Designing an antibody against a Spiroplasma DUF4258 domain-containing protein

Target sequence: MSFYYKHKYGFSTHAIHRIKQRLNLKEEDEFKLKDIIIDMIDNSSYSFQTSKTIYIKSRKNDIYFVVDIITNTIITATKISPHKQLELLEKDV

Starting antibody Fv: VH: EVQLQQSGAELVKPGASVKLSCTASGFTSTLGVYHWVKQRPEQGLEWIGRINTQRGSIKYDPKFQGKATITADTSSNTAYLQLSSLTSEDTAVYYCARDRGLQYWGQGTTLTVSS VL: DIVLTQSQKFMSTSVGDRVSVTCKASQNIGNELAWYQQKPGQSPKALIYSASNRYSGVPDRFTGSGSGTDFTLTISNVQSEDLAEYFCQQLDSFPYTFGGGTKLEIK

Predicted starting complex, target first:
Amino acid sequence: MSFYYKHKYGFSTHAIHRIKQRLNLKEEDEFKLKDIIIDMIDNSSYSFQTSKTIYIKSRKNDIYFVVDIITNTIITATKISPHKQLELLEKDV
Amino acid sequence: EVQLQQSGAELVKPGASVKLSCTASGFTSTLGVYHWVKQRPEQGLEWIGRINTQRGSIKYDPKFQGKATITADTSSNTAYLQLSSLTSEDTAVYYCARDRGLQYWGQGTTLTVSS
Amino acid sequence: DIVLTQSQKFMSTSVGDRVSVTCKASQNIGNELAWYQQKPGQSPKALIYSASNRYSGVPDRFTGSGSGTDFTLTISNVQSEDLAEYFCQQLDSFPYTFGGGTKLEIK
């Protein structure tokens, strides 16, 4: 497979609005918002994953982007404490 | 068991190129973020760059632009570091690291550049 | 580039002691700071991410603290196997630079 292939992200219904609110993003143009969110995900310093979901650290307040690994769909951004992270990893079957 | 297995030690002449490999096993996903780190005695650790195979994006420390080329082959779970125009300054141990930041580290590959 | 300064290059201590390794960033990096341990002849081992969170399997005597520009790795009840070099790394901005390291010797 080519090393230059880039994966496309989808956004679930309302994901962009939810992420904009949770991260207090100021951009109003939806295309620019998508690019900003994807850039944040690409440049994240830390992530963890379960068998179906990858959680990608944002810059703020233990907020993580939630991405479905199978569909490559950005679902939301939500707070995940270090304790909750361990619970998610332990519950993964 | 999560493991990063790096290719073996290299002894090369100045001016040559070399391609080092880092193969992941035991990870939940074939997609991840691979980092490359250089370590010389008394010089500490230097971050070379990273490839995010989820997106296919690559970032380099500007000091390594033109020296290093990072690639990956997701079908073989392998990341590569190519170093060109080798000099004695490239003699070092090279590490790969992956996921949850730089949680998992390979065993390192010793590169010796000697005439 | 963000410069990370570990002002103590060498430290000597005894089993049972409490020691602190410092790391100062040249600009505000929030909590984007990791700590690593490298024992002689081995690969680095990740200890702390996001300034204060231990990776699984890291003994709780290792504690990370700080935010912004001033960060500390504290080792309580030092053990003989803690003989190592300790590095900080910032992951706020590319390039993801490392500190110069602090070598801890155990008497």

Binder residues are marked HC (heavy chain) or LC (light chain), and unmarked residues belong to the target. Numbering runs sequentially along each chain. All structures and outcomes here come from computational predictions of the interface, not from measurements.

The starting antibody meets helical residues I38, D42 and N43, a loop-to-strand stretch from S45 to S47, and the positively charged K57 and R59. Each candidate is compared with the working design, the best so far, and its mutations carry forward only if it ranks better.

What do HC N52K and HC D99Q do? The asparagine grazes I41 and D42, and the aspartate grazes Q49.

Result: The candidate ranks worse. The lysine hydrogen-bonds to the backbone of I41, D42 and S44, but the glutamine finds no steady partner and HC R55 and LC Y96 each lose a contact. The new bonds may not repay the cost of burying a charge.

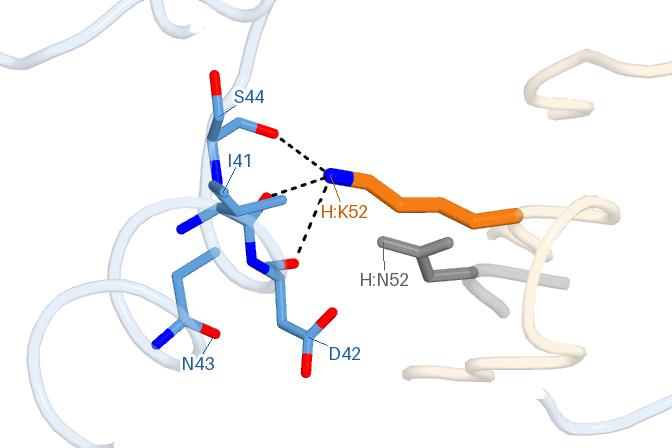
HC N52K near I41, D42 and S44, with the old side chain gray, the new one orange and target residues blue. These views use one predicted model apiece and draw its polar contacts as dashes; the text counts only contacts that most of the models share.

HC G101 lightly touches S45 through S47, and LC L91 rests against S45. How do HC G101P and LC L91F fare?

Result: They come out far behind in the prediction. Both new rings meet S45, but the binder shifts and HC R100 loses its hydrogen bonds to Y46 and Q85. Space here is probably limited.

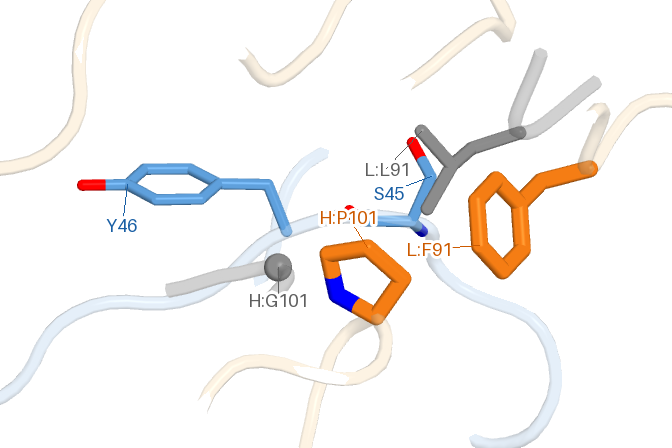
HC G101P and LC L91F beside S45 and Y46.

What about HC S29Y and LC D92Y? The serine just reaches Q49, while the aspartate forms a salt bridge and a backbone hydrogen bond with R59.

Result: The ranking is about the same. HC Y29 lies against Q49 and I69, and LC Y92 trades the salt bridge for packing while keeping the backbone bond. Extra contact does not guarantee a gain.

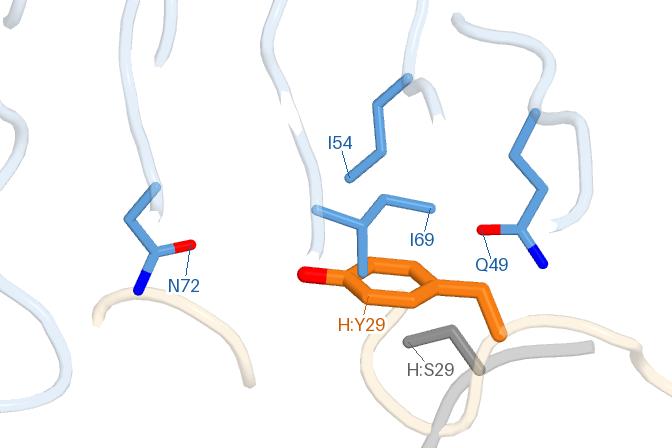
HC S29Y with Q49, I54, I69 and N72.

HC N52 skims I41 and D42, and HC S57 hydrogen-bonds to D42. What follows from HC N52Y and HC S57Y?

Result: This pair is predicted to bind worse. Both rings press on D42 and HC Y52 bonds to Y9, but the serine's bond disappears and the binder moves, breaking HC R100's bonds to Y46 and S47. The rings may crowd D42.

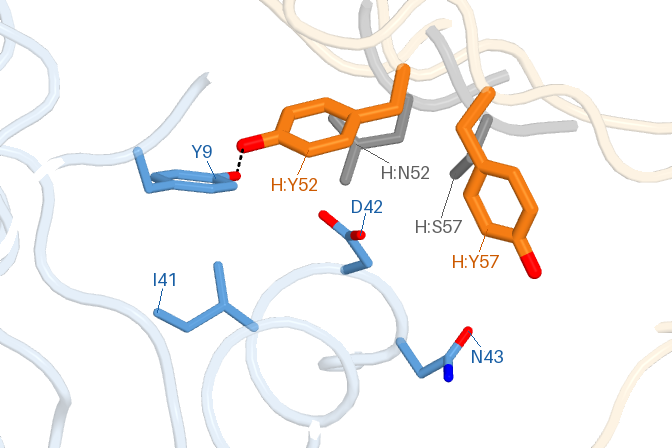
HC N52Y and HC S57Y around Y9 and D42.

HC R100 lies against Y46 and F48 and hydrogen-bonds to Y46, Q85 and the S47 backbone, while HC G101 brushes S45 through S47. What happens with HC R100F and HC G101S?

Result: The candidate ranks better and becomes the working design. The phenylalanine nestles among D42, S44 through S47 and I56, and the serine meets Y46. The light chain gains hydrogen bonds to K57 and R59 but loses its N43 contacts and the LC D92 salt bridge. Burying a nonpolar ring plausibly drives the gain, though neither mutation is tested alone.

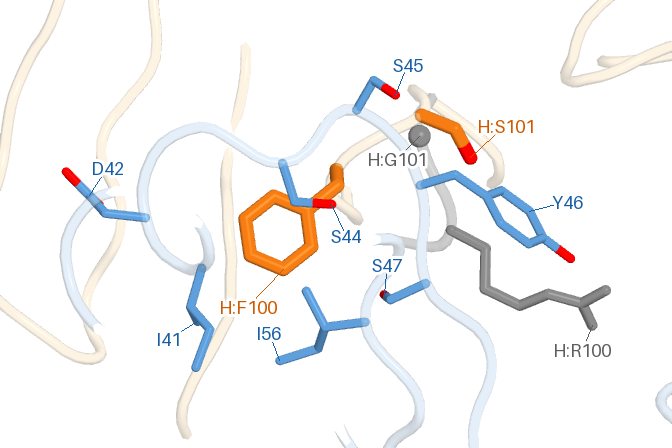
HC R100F and HC G101S, superimposed near D42, S44 through S47 and I56.

How do HC T53L and HC R55Y compare? The threonine grazes Y5 and H7, and the arginine leans on I38 and D42.

Result: They come out about level, so the working design stays. The leucine makes no lasting contact, and the tyrosine covers the same residues as the arginine, apparently an even exchange.

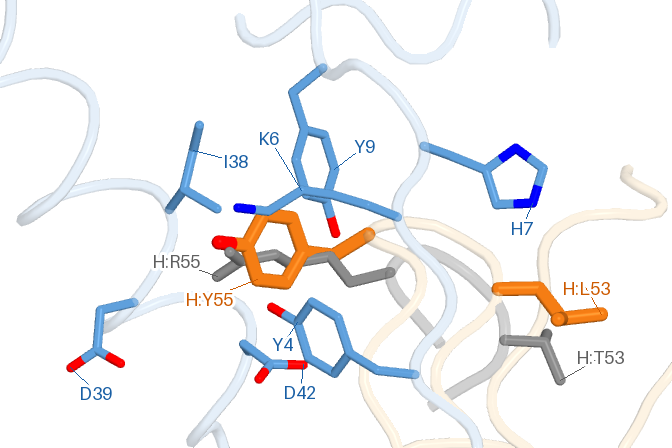
HC T53L and HC R55Y near H7, Y9, I38 and D42.

HC L31 touches H7, while LC E32 hydrogen-bonds to S45 and forms salt bridges with K57 and R59. What is the effect of HC L31N and LC E32Y?

Result: Predicted binding is worse. The asparagine lets go of H7. The tyrosine still contacts S45 and R59, but the glutamate's salt bridges vanish, as do the bonds from LC N31 and LC S50 to K57. A negative charge probably suits this positive patch better.

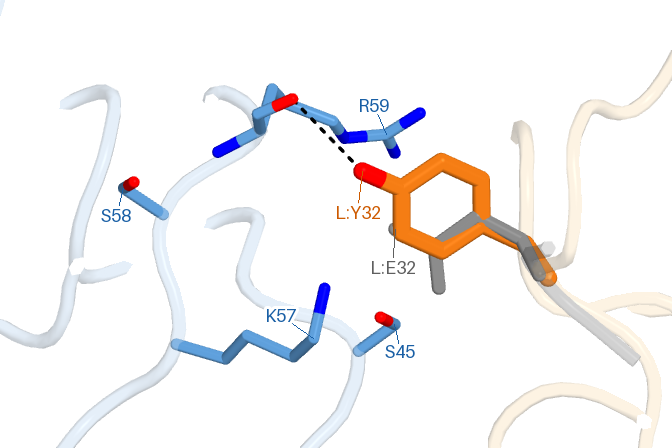
LC E32Y beside S45, K57 and R59.

What do HC R55N and HC F100Q change? The arginine rests on I38 and D42, and the phenylalanine spans D42, S44 through S47 and I56.

Result: The candidate ranks far worse. The asparagine touches Y9 and bonds to D42 but leaves I38, and the glutamine reaches only S44 through Y46. Lost nonpolar contact with both isoleucines is a likely cause.

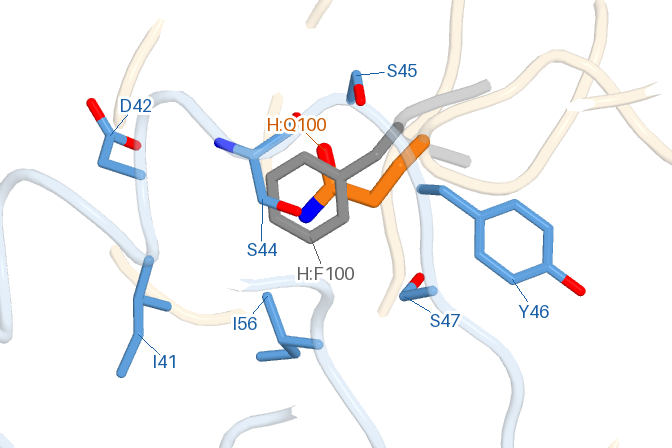
HC F100Q with D42, S44 through S47 and I56.

LC L91 hydrogen-bonds to R59 through its backbone, and LC Y96 also bonds to R59. Where do LC L91I and LC Y96L land?

Result: They fall behind in the prediction. The isoleucine keeps the backbone bond and touches S45, but LC L96 has no steady contact and LC N31 releases K57. The missing hydrogen bonds may explain the drop.

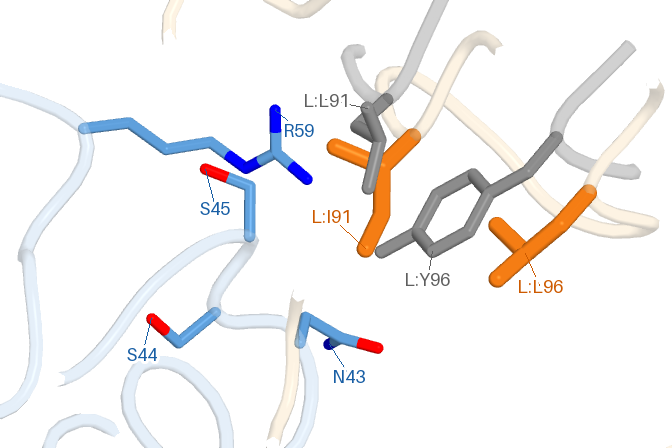
LC L91I and LC Y96L near N43, S45 and R59.

HC R50 holds D42 by a salt bridge and a bond to its backbone, and LC N31 hydrogen-bonds to K57. What comes of HC R50G and LC N31D?

Result: The candidate is predicted to bind far worse, and it cannot be placed reliably on the target. Losing the D42 anchor is a reasonable suspect, but there are no dependable contacts to confirm it.

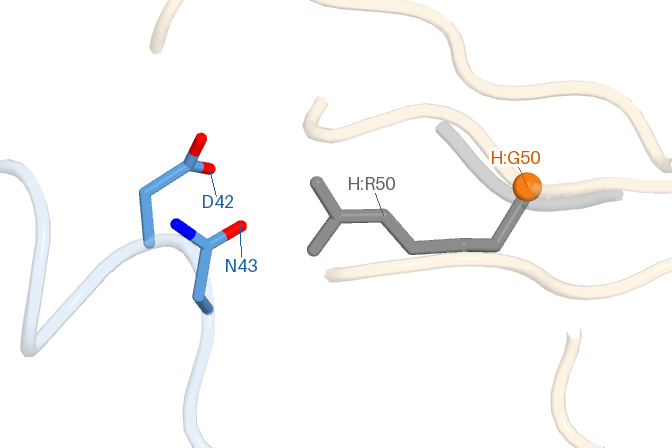
HC R50G, overlaid on the working design beside D42 and N43.

And LC N31E with LC L91Q? These replace the asparagine bonded to K57 and the leucine whose backbone bonds to R59.

Result: This pair ranks far worse. The glutamate finds no stable partner and the glutamine only skims S45. The binder shifts, breaking the salt bridges from HC R50 to D42 and LC E32 to R59, which likely outweighs new contacts at N43 and S44. An acid placed near a lysine need not pair with it.

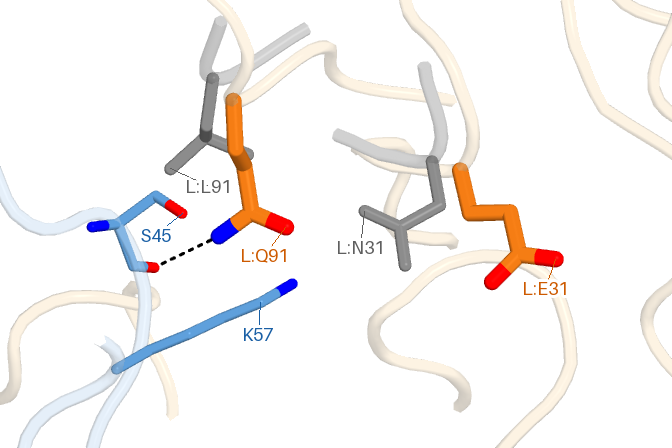
LC N31E and LC L91Q with S45 and K57.

HC L31 sits against H7, while HC Q54 touches Y9 and hydrogen-bonds to N72 and the H7 backbone. How do HC L31I and HC Q54M perform?

Result: They come out ahead in the prediction, and both join the working design. The isoleucine meets I54, and the methionine lies along K8, Y9 and N72, with a backbone bond to K8. Better nonpolar packing at either position could be responsible.

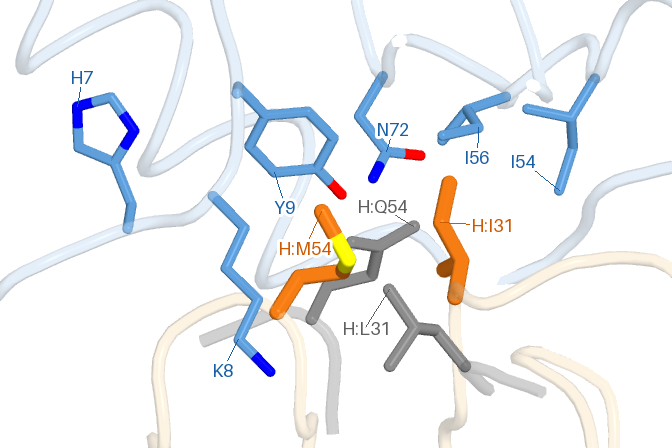
HC L31I and HC Q54M among H7, K8, Y9, I54 and N72.

What happens when HC R55L, HC S101G and LC D92Y are combined? The arginine touches H7 and I38 and forms a salt bridge with D39, the serine meets Y46, and the aspartate's backbone bonds to R59.

Result: The candidate is predicted to bind better, and all three mutations carry forward. The leucine covers Y9, I38, I41 and D42, the restored glycine bonds backbone to backbone with S45, and the tyrosine keeps the R59 bond. The binder resettles, bringing HC S29 and HC I31 to I69, and HC M54 against I41, I56, V67 and I74. Burying this hydrophobic surface probably helps, although no single mutation can take the credit.

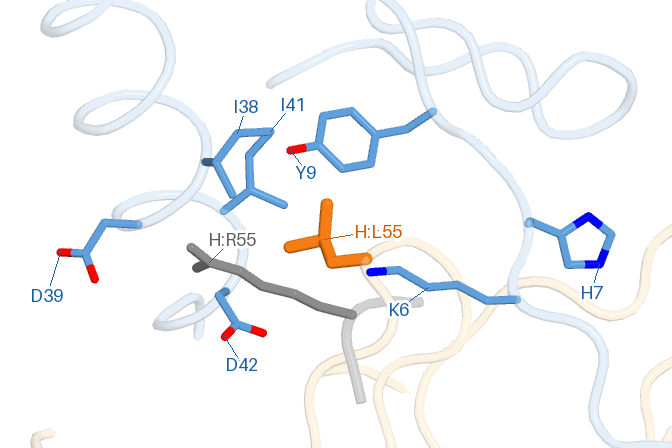
HC R55L near Y9, I38, D39, I41 and D42.

HC L55 covers Y9, I38, I41 and D42, HC K59 grazes D42, and HC F100 sits among residues including I41, Y46, I54 and I56. What do HC L55A, HC K59N and HC F100Y bring?

Result: The ranking is worse. The alanine reaches only D42, the asparagine has no steady contact, and the tyrosine keeps most of the ring's neighbors but loses I54. The shortened leucine may matter most, though the added hydroxyl could also cost something.

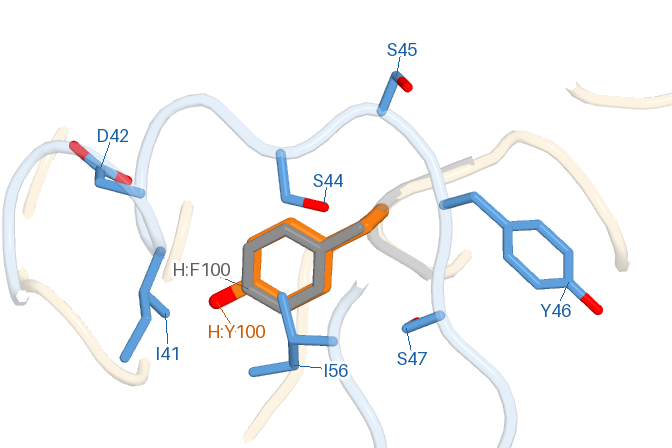
HC F100Y with I41, Y46, S47 and I56.

What about HC D99G and HC F100N? The aspartate skims S47, Q49 and I54, while the phenylalanine contacts I41, S44, Y46, S47, I54 and I56.

Result: The prediction puts them far behind. The glycine only brushes S47, and the asparagine holds Y46 and S47 but reaches none of the isoleucines. The binder shifts and HC S29 leaves I69. A small polar side chain seems a poor substitute for the ring, and glycine may also loosen the loop.

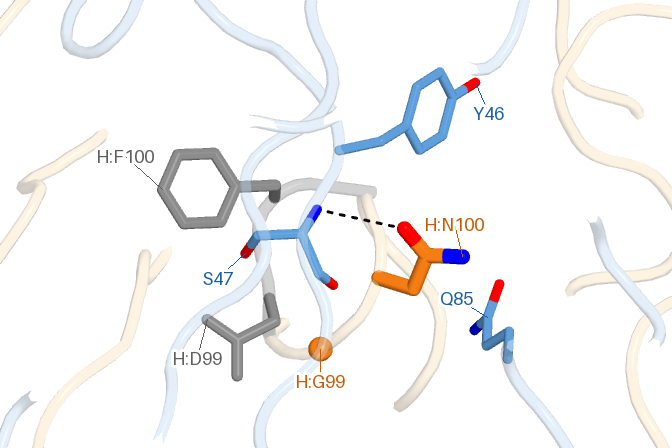
HC D99G and HC F100N, superimposed near Y46, S47 and Q85.

HC F27 grazes Q49, HC I31 rests on H7, I69 and N72, and LC F94 brushes D42 and N43. How do HC F27Q, HC I31E and LC F94H fare?

Result: The candidate ranks worse. The glutamine and histidine remain peripheral, while the glutamate swaps the isoleucine's packing for a salt bridge with K8. HC S29 and HC M54 also lose contacts, suggesting that the charge pair does not repay the disturbed fit.

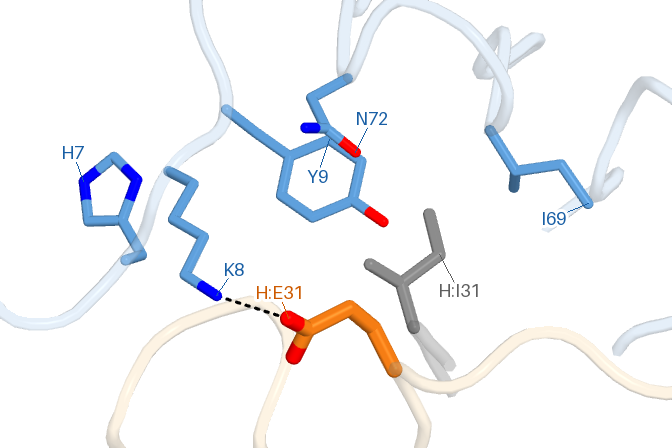
HC I31E among H7, K8, I69 and N72.

The best design overall carries HC L31I, HC Q54M, HC R55L, HC R100F and LC D92Y, with HC G101 restored. It is predicted to bind far better than the start, with a confidently modelled interface.

Final sequence: VH: EVQLQQSGAELVKPGASVKLSCTASGFTSTIGVYHWVKQRPEQGLEWIGRINTMLGSIKYDPKFQGKATITADTSSNTAYLQLSSLTSEDTAVYYCARDFGLQYWGQGTTLTVSS VL: DIVLTQSQKFMSTSVGDRVSVTCKASQNIGNELAWYQQKPGQSPKALIYSASNRYSGVPDRFTGSGSGTDFTLTISNVQSEDLAEYFCQQLYSFPYTFGGGTKLEIK

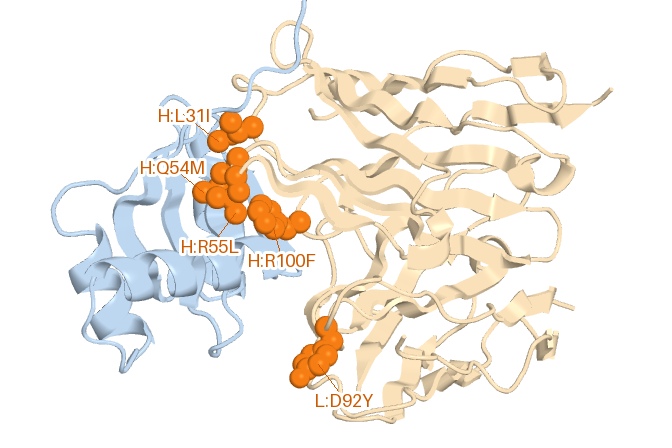
The final complex, with the target pale blue, the binder pale orange and side chains that differ from the start as orange spheres.

Against this target, the predictions favor a hydrophobic center with polar anchors around it. The center is a phenylalanine at HC 100 against I41, Y46, I54 and I56, supported by nonpolar side chains at HC 31 near I69, HC 54 near V67 and I74, and HC 55 near Y9 and I38. The anchors are HC R50 and HC S57 on D42, the acidic LC E32 on S45 and R59, and LC Y49 on Y46 and Q85. Beside S45, the predictions prefer a small residue at HC 101 and leucine at LC 91, while LC 92 accepts aspartate or tyrosine, probably because it bonds through its backbone.

The predictions disfavor amide side chains at HC 100, polar ones at HC 31, short ones at HC 55, bulky pairs around D42 or S45, and removal of the charges at HC 50 or LC 32. Because the mutations come in groups, each of these preferences remains an inference.